User: The target is pyrimidine/purine nucleoside phosphorylase, from bacteria.

Target sequence: MTYQSPQEFSAATVACKANLYFDGQVVSHSLTLVNGEKKTLGVVFPGLYRFETNAAEKMEIIAGQCKVKVADQDGWIGFEAGTWFDVPAKSYFEIEVMDGSVEYVCSYIA

Starting minibinder: DDEEIRRMRRVLEALAVIMERYVDLKRRGEDASAVEADARVAYRLFRRLFRRVARRLLRDPGNERLRSLYEYARDRLLEYFAVMGPSNH

The predicted pose of the binder on its target:
């Protein structure tokens, strides 16, 4: 089966207050789906950022391109619209956006 | 131009000095509270200037001085992340 990134979520509860990080250079909104699943929809503007995880995360790239380094692995891996990466629980990743912006969906994995 | 690039490097280096006082104390497990406020301000300004350097490099990708400055600042930021704290997204 061919992977396709999410296009939309129906019947979701969306938090009206945005999550703002790095002086507004990363912005997201939290969603709760009908089945109780929690996600965030976000935008990353050009820059270099680090995010820590509590739960494991799946980061699905919806638009744009970036480079990501998960935890202490060597080297940066490129991701673009239609690709994704996973981050372990209690870990971190660093993300570099050189041009434009990146749009993502983050899912939390038990 | 070259003069603007040199000025940006001088500012980034000055901000790094302020931040590295805090970073050095934290890495040694010492009390850094006296320099924390200044370091937090310097960190925010460093990140803003880094984005300006990155935008300049996009417009002039063959400029070796800009690339060198970008890499210097990037490498500093990667070290600072471990100490200055993360955020959720």
């Amino acid at each position: 089966m061919t992977y396709q990134s999410p296009q939309e979520f129906s019947a979701a509860t969306v938090a009206c207050k945005a999550n703002l990080y790095f002086d507004g250079q990363v912005v997201s909104h939290s969603l709760t789906l009908v089945n109780g699943e929690k996600k965030t929809l976000g935008v990353v503007f050009p820059g270099l950022y680090r995010f820590e995880t509590n739960a494991a995360e799946k980061m699905e790239i919806i638009a744009g391109q970036c480079k990501v380094k998960v935890a202490d692995q060597d080297g940066w891996i490129g991701f673009e619209a239609g690709t994704w990466f996973d981050v372990p629980a209690k870990s971190y990743f660093e993300i570099e956006v050189m041009d434009g912006s990146v749009e993502y969906v983050c899912s939390y994995i038990a | 131009d070259d003069e603007e690039i040199r000025r940006m490097r001088r500012v980034l280096e000055a901000l790094a000095v302020i931040m590295e006082r805090y970073v050095d104390l934290k890495r040694r497990g010492e009390d850094a509270s006296a320099v924390e406020a200044d370091a937090r301000v310097a960190y925010r300004l460093f990140r803003r200037l880094f984005r300006r350097v990155a935008r300049r490099l996009l417009r002039d990708p063959g400029n070796e001085r800009l690339r060198s400055l970008y890499e210097y600042a990037r490498d500093r930021l990667l070290e600072y992340f471990a100490v200055m704290g993360p955020s959720n997204h």

Expert: All structures and outcomes here are computed predictions, untested by experiment.

User: What do the edits P86V and H89L do in the binder's tail?

Expert: The modelled interaction gets much stronger, making this the running best. V86 keeps proline's contact with target E52 and adds R50. L89, the last residue, gives up histidine's hydrogen bond to target E57 but packs among F51, M59, F93 and Y104, a largely nonpolar pocket. Either edit could be responsible.

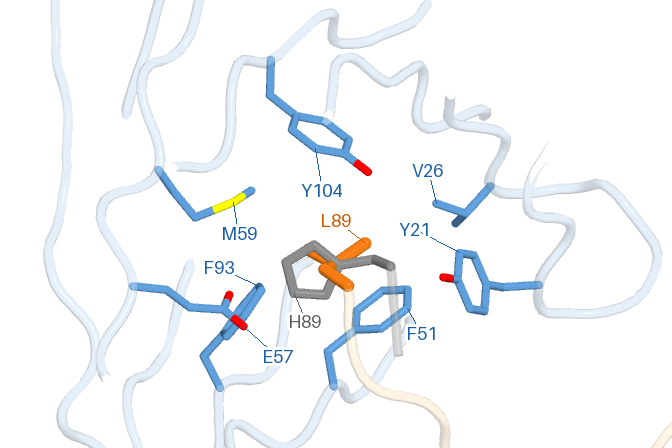
H89L beside target F51, M59, F93 and Y104, with the old side chain gray, the new one orange and target residues blue. These views use one predicted model apiece and draw its polar contacts as dashes; the discussion ignores those that don't recur across predictions.

User: What about R74A and F81Q, in helix 3?

Expert: They are predicted to destabilize the complex greatly and are dropped. Position 74 only grazes target L48, before and after. Q81 trades phenylalanine's packing on target L48 and Y49 for contact with F22 and hydrogen bonds to the L48 and R50 backbone. This trial cannot separate the two edits.

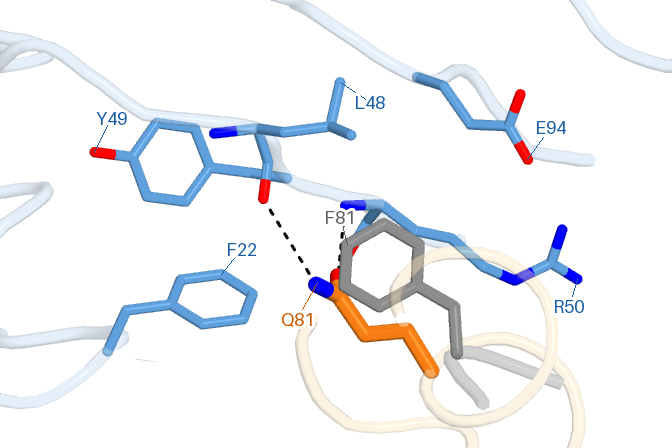
F81Q near target F22, L48, Y49 and R50.

User: And R74M with L89H?

Expert: The modelled interaction gets stronger, and both edits join the running best. M74 packs on target L48 and W76, a hydrophobic patch that plausibly suits methionine better than arginine. The restored H89 sits against target F51, M59 and F93 and again hydrogen-bonds to E57. Their separate contributions are unknown.

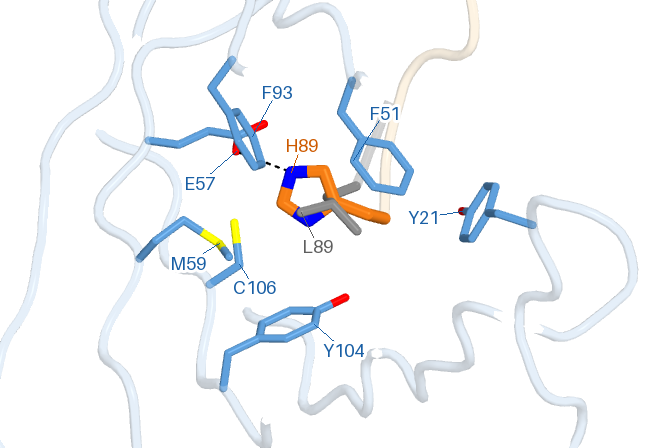
L89H among target F51, E57, M59 and F93.

User: How does L78H fare, in helix 3?

Expert: It is predicted to destabilize the complex sharply, so leucine stays. L78 packs on target L48 and E94, whereas histidine only hydrogen-bonds to E94. That polar contact apparently cannot pay for the lost packing.

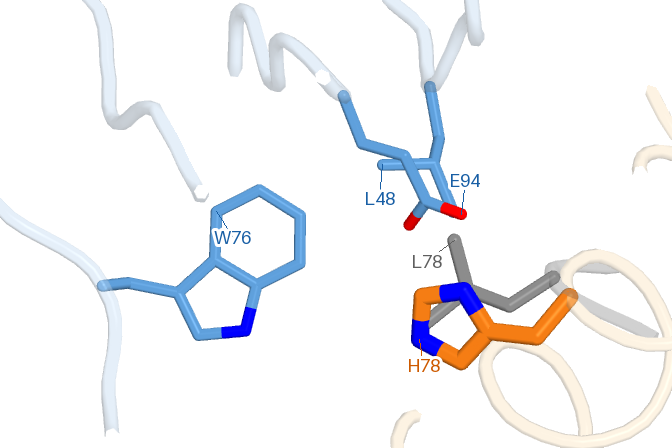
L78H near target L48, W76 and E94.

User: What happens with F81A and V86P?

Expert: The modelled interaction gets much weaker, and neither is kept. Alanine retains target R50 but loses F22, L48 and Y49. Proline loses target F51 and valine's backbone hydrogen bond with E52. Proline has no backbone NH to donate, which may matter beside the target's strand, though either edit could cause the decline.

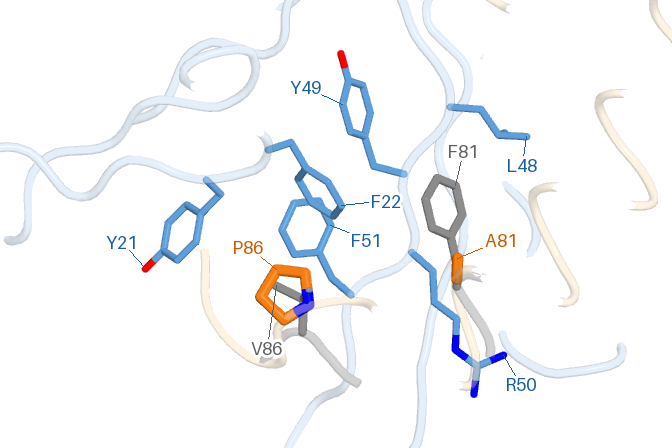
V86P and F81A near target F22, L48, R50 and F51.

User: Next is L58N, in helix 2, with H89F.

Expert: A large destabilization is predicted, so the running best stands. N58 replaces leucine's packing on target M98 and D99 with a hydrogen bond to the M98 backbone. F89 occupies the tail's pocket, but its ring cannot hydrogen-bond to target E57. Both losses are plausible causes.

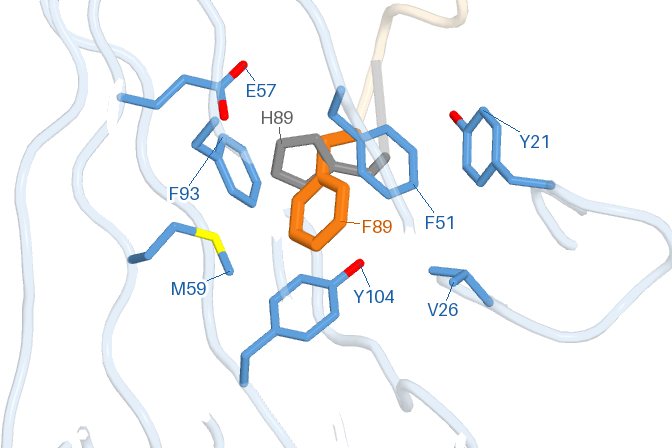
H89F among target F51, E57, F93 and Y104.

User: What does Y70K do, in helix 3?

Expert: It is predicted to stabilize the complex and enters the running best. Tyrosine hydrogen-bonds to target E96 and packs on E96 and M98, while lysine forms a salt bridge with E96. Pairing opposite charges seems to be worth more here than the ring's packing.

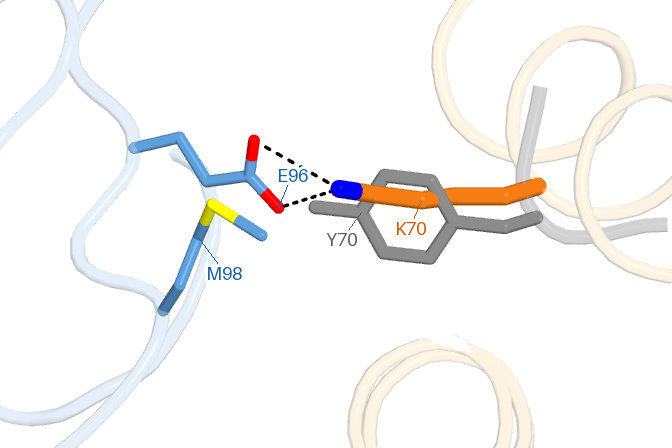
Y70K near target E96 and M98.

User: How about F81Q with the tail edit N88I?

Expert: The modelled interaction is essentially unchanged, and neither is adopted. Q81 still packs on target F22 and Y49 and hydrogen-bonds to the L48 and R50 backbone. I88 packs on target F51 and Y104 and makes a backbone bond with E52, where asparagine has only glancing contacts. Binder H89 loses its bond to target E57, so gains and losses may cancel.

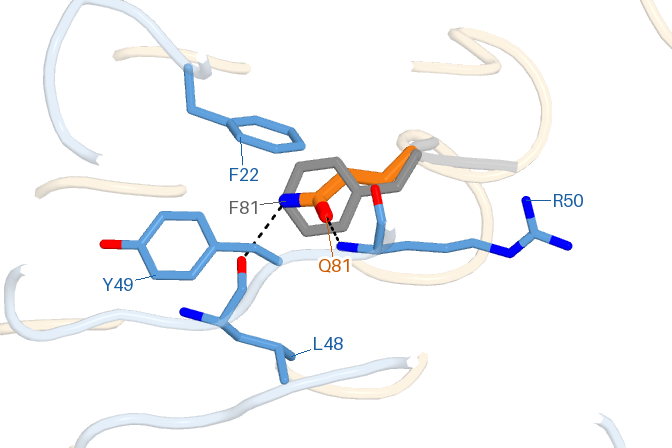
F81Q beside target F22, L48, Y49 and R50.

User: And V41E with R47M, both in helix 2?

Expert: The modelled interaction weakens, so they are discarded. Position 41 has no lasting target contact in either form. R47 packs on target D23 and Q25 and forms a salt bridge with D23, while uncharged methionine merely brushes G47 and L48. The lost bridge is the likelier cause, though it is not isolated.

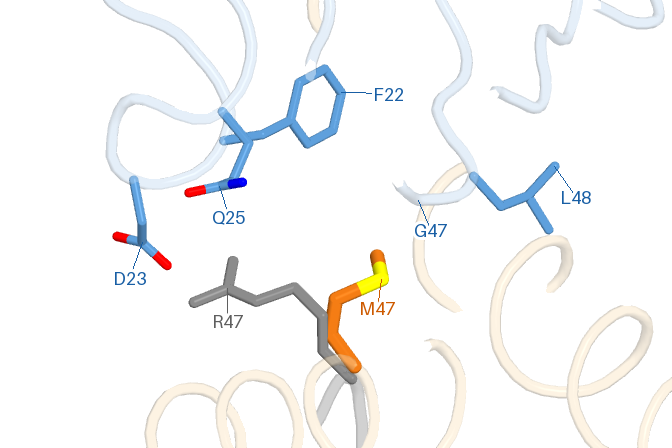
R47M near target D23, Q25, G47 and L48.

User: What comes of R47L with H89F?

Expert: This pair is predicted to destabilize the complex severely and is set aside. L47 loses the salt bridge to target D23 and makes only faint contacts. F89 packs widely in the pocket but lacks the hydrogen bond to target E57. Both edits remove a partner for an acidic target residue, which may explain the result.

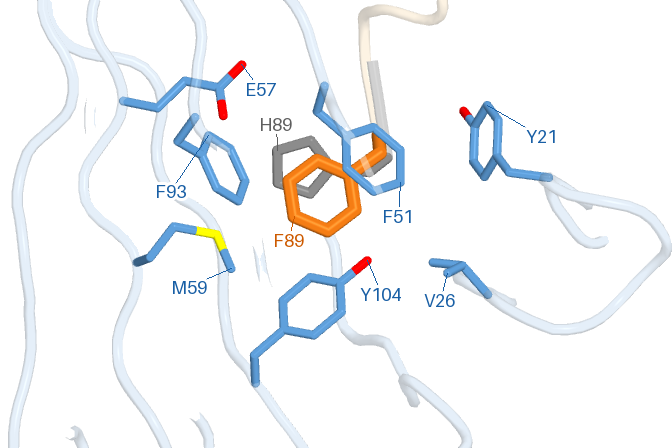
H89F in the pocket of target F51, E57, M59 and F93.

User: What about L78Y and N88Q?

Expert: The modelled interaction becomes far weaker, and both are dropped. Y78 keeps the packing on target L48 and E94 and adds a hydrogen bond to E94, while Q88 engages target Y21. Binder H89 loses target M59, but the contacts do not really explain so large a decline.

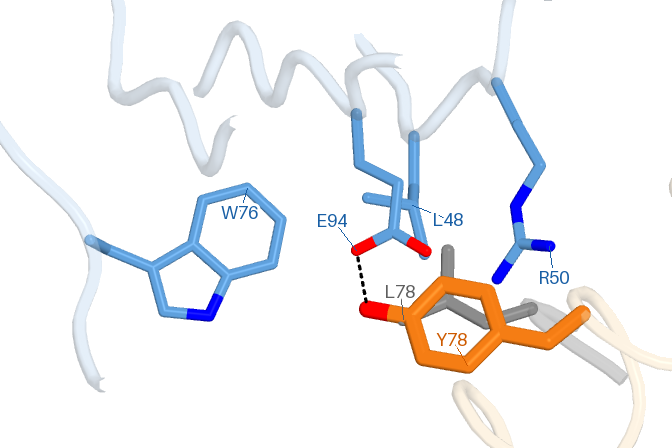
L78Y near target L48, W76 and E94.

User: And R51Q, in helix 2, with L78I?

Expert: They are predicted to destabilize the complex, so neither is retained. Q51 keeps arginine's packing on target P46 and adds a hydrogen bond to its backbone. I78 touches target E94 but loses L48. Leucine's shape may fit better than isoleucine's, although the glutamine could also contribute.

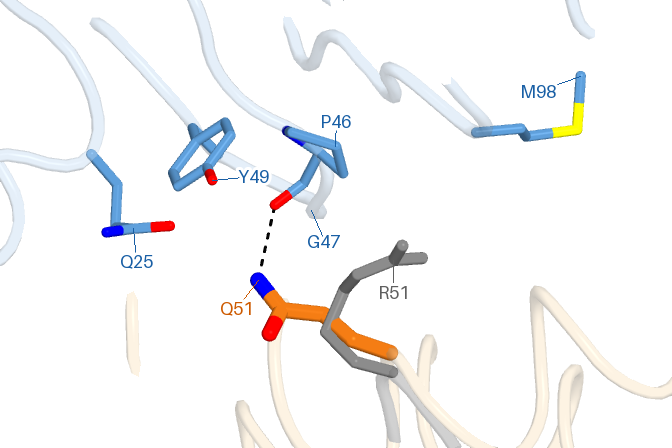
R51Q near target Q25, P46 and G47.

User: How do R47K and the tail edit G85S turn out?

Expert: The modelled interaction weakens greatly, leaving the running best as it is. Lysine preserves the salt bridge to target D23 and hydrogen-bonds to Q25, but loses arginine's packing. S85, like glycine, only skims target E52. Binder H89 loses packing on target E57 and M59, so perhaps the tail needs glycine's flexibility, but neither edit is isolated.

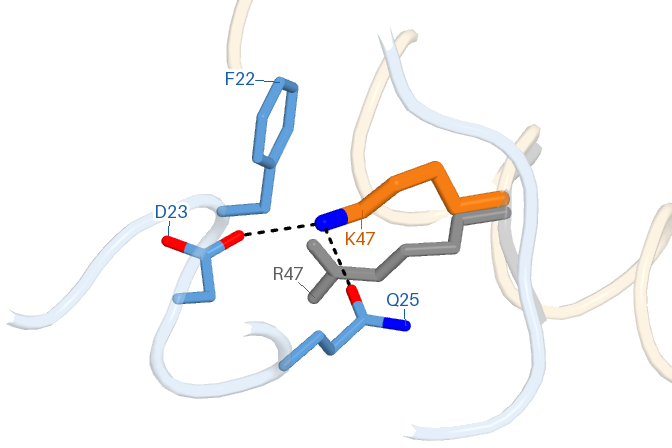
R47K near target F22, D23 and Q25.

User: What does N88I do alone?

Expert: It is predicted to destabilize the complex, and N88 stays. Asparagine lightly touches target Y21, F51 and E52; isoleucine here grazes only Y21. Binder H89 loses its backbone bond to target S28 and its packing on E57 and M59. The cost may come from unseating that neighbour, although the earlier pairing with F81Q shows no net penalty.

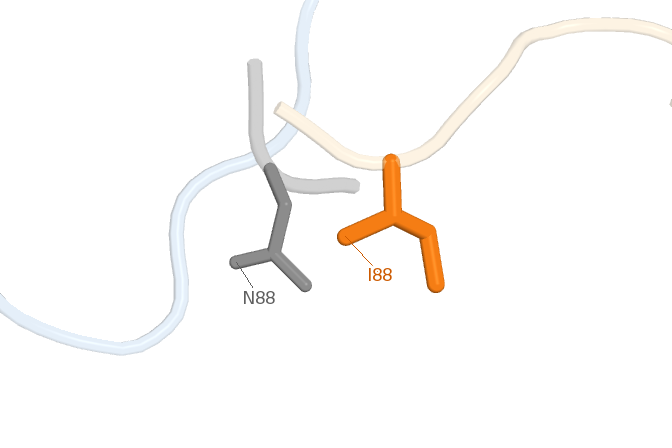
N88I, with the old binder laid onto the new pose and no target residue close enough to draw.

User: Next is R51N, with M84F in helix 3.

Expert: A much weaker modelled interaction results, and both are discarded. The shorter N51 no longer packs on target P46. F84 loses methionine's contact with target F22, as does binder F81. Long, flexible side chains may reach these spots more easily, but the edits' shares are unknown.

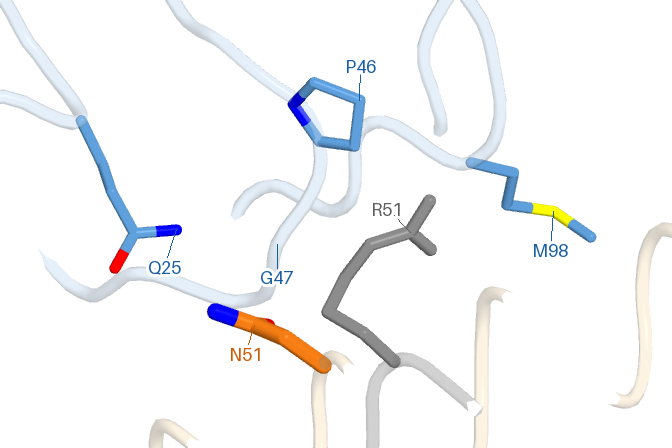
R51N near target Q25, P46 and G47.

User: What about D38A, in helix 2?

Expert: The modelled interaction stays about the same, and the edit is not kept. Binder H89 gains contact with target Y21, but neither residue at 38 steadily touches the target, which probably explains the indifference.

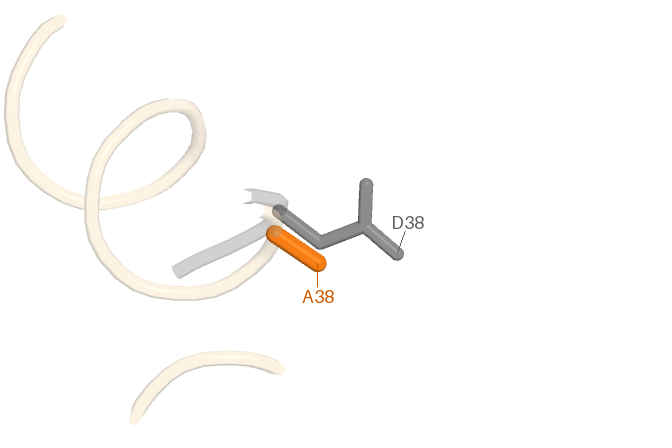
D38A, with no target residue close enough to draw.

User: And M74Q with V86I?

Expert: They are predicted to destabilize the complex substantially, so the running best holds. Q74 keeps target L48 but loses W76, while I86 reproduces valine's contacts. Binder K70 also comes near the like-charged target K67, and binder H89 loses some packing. A polar residue on the hydrophobic patch is a reasonable suspect, without proof.

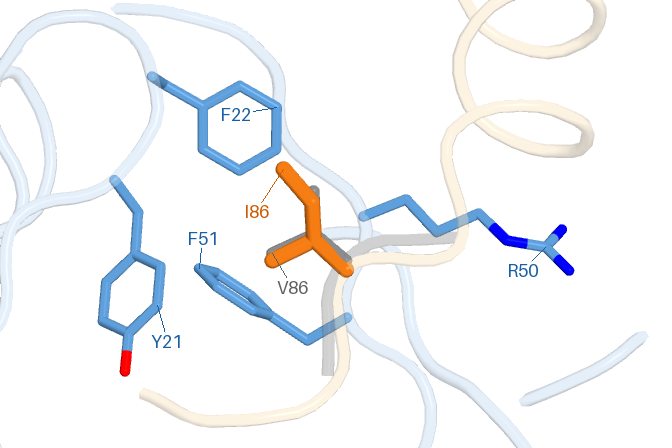
V86I near target Y21, F22 and F51.

User: What does F81Q do by itself?

Expert: It leaves the modelled interaction about level, and F81 stays. Glutamine keeps target F22 and exchanges the remaining packing for a hydrogen bond to the L48 backbone. A ring therefore seems dispensable. This casts suspicion on R74A in the earlier pairing, though that starts from a different running best.

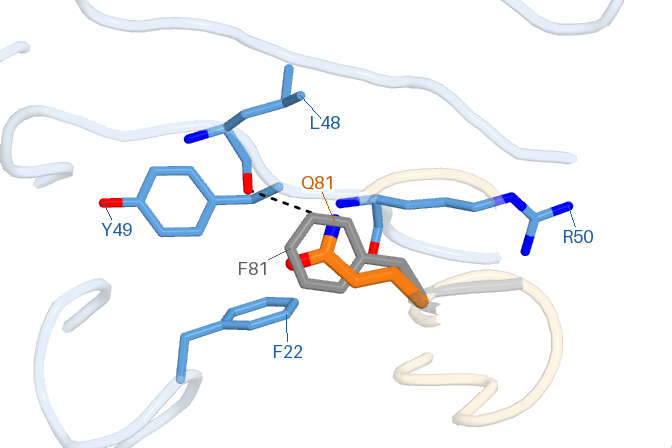
F81Q beside target F22, L48, Y49 and R50.

User: How do F81I and H89P fare?

Expert: Predicted stability hardly moves, and neither is adopted. I81 packs on target F22, Y49 and R50 but misses L48. P89 loses the hydrogen bond to target E57, yet packs on F51, F93 and Y104 and keeps backbone bonds to S28 and Y104. The E57 bond thus seems optional, at least in this combination.

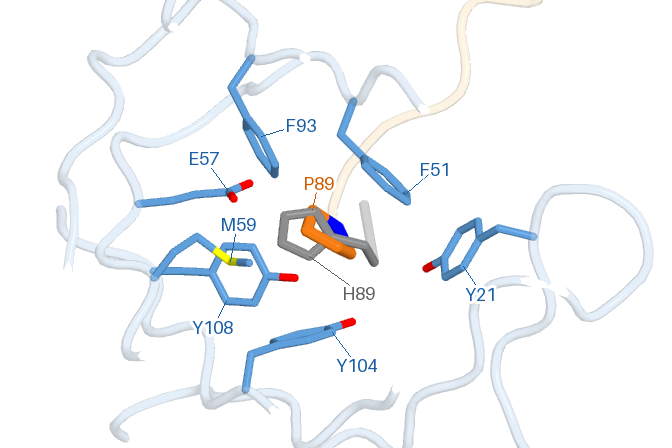
H89P among target F51, E57, F93 and Y104.

User: Which design is best overall?

Expert: The one carrying Y70K, R74M and P86V, whose modelled interaction is much stronger than the starting design's.

Final sequence: DDEEIRRMRRVLEALAVIMERYVDLKRRGEDASAVEADARVAYRLFRRLFRRVARRLLRDPGNERLRSLKEYAMDRLLEYFAVMGVSNH

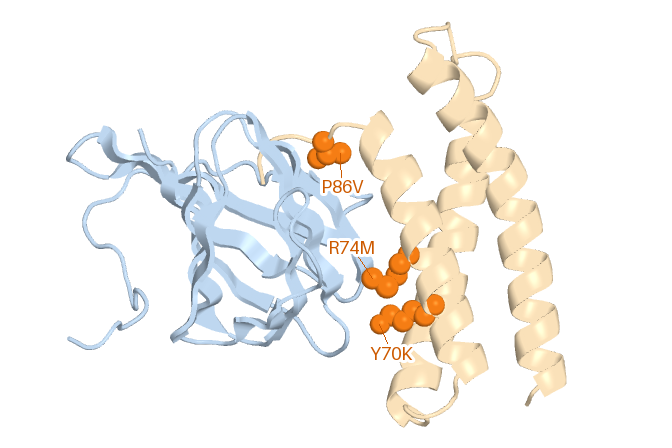
The final complex, with the target pale blue, the binder pale orange and side chains that differ from the start as orange spheres.

User: What does this target want from a binder?

Expert: The predictions favor a hydrophobic centre flanked by positive charges. Binder F50, M74, L77 and L78 cover target L48, with M74 also reaching W76. Binder K70 pairs with target E96, and R44 and R47 with D23. Single edits support lysine at 70 and leucine at 78. Paired edits suggest, less firmly, keeping R47, R51, L58, M74 and M84. Position 81 accepts phenylalanine or glutamine, and isoleucine alongside P89.

In the tail, the predictions favor V86, with its backbone bond to target E52, and a last residue seated against target F51 and F93. Histidine serves there, and leucine and proline each appear tolerable in combination, while both designs with F89 fare much worse. They favor keeping G85 and N88, and avoiding swaps like L78H that trade central hydrophobic packing for a hydrogen bond.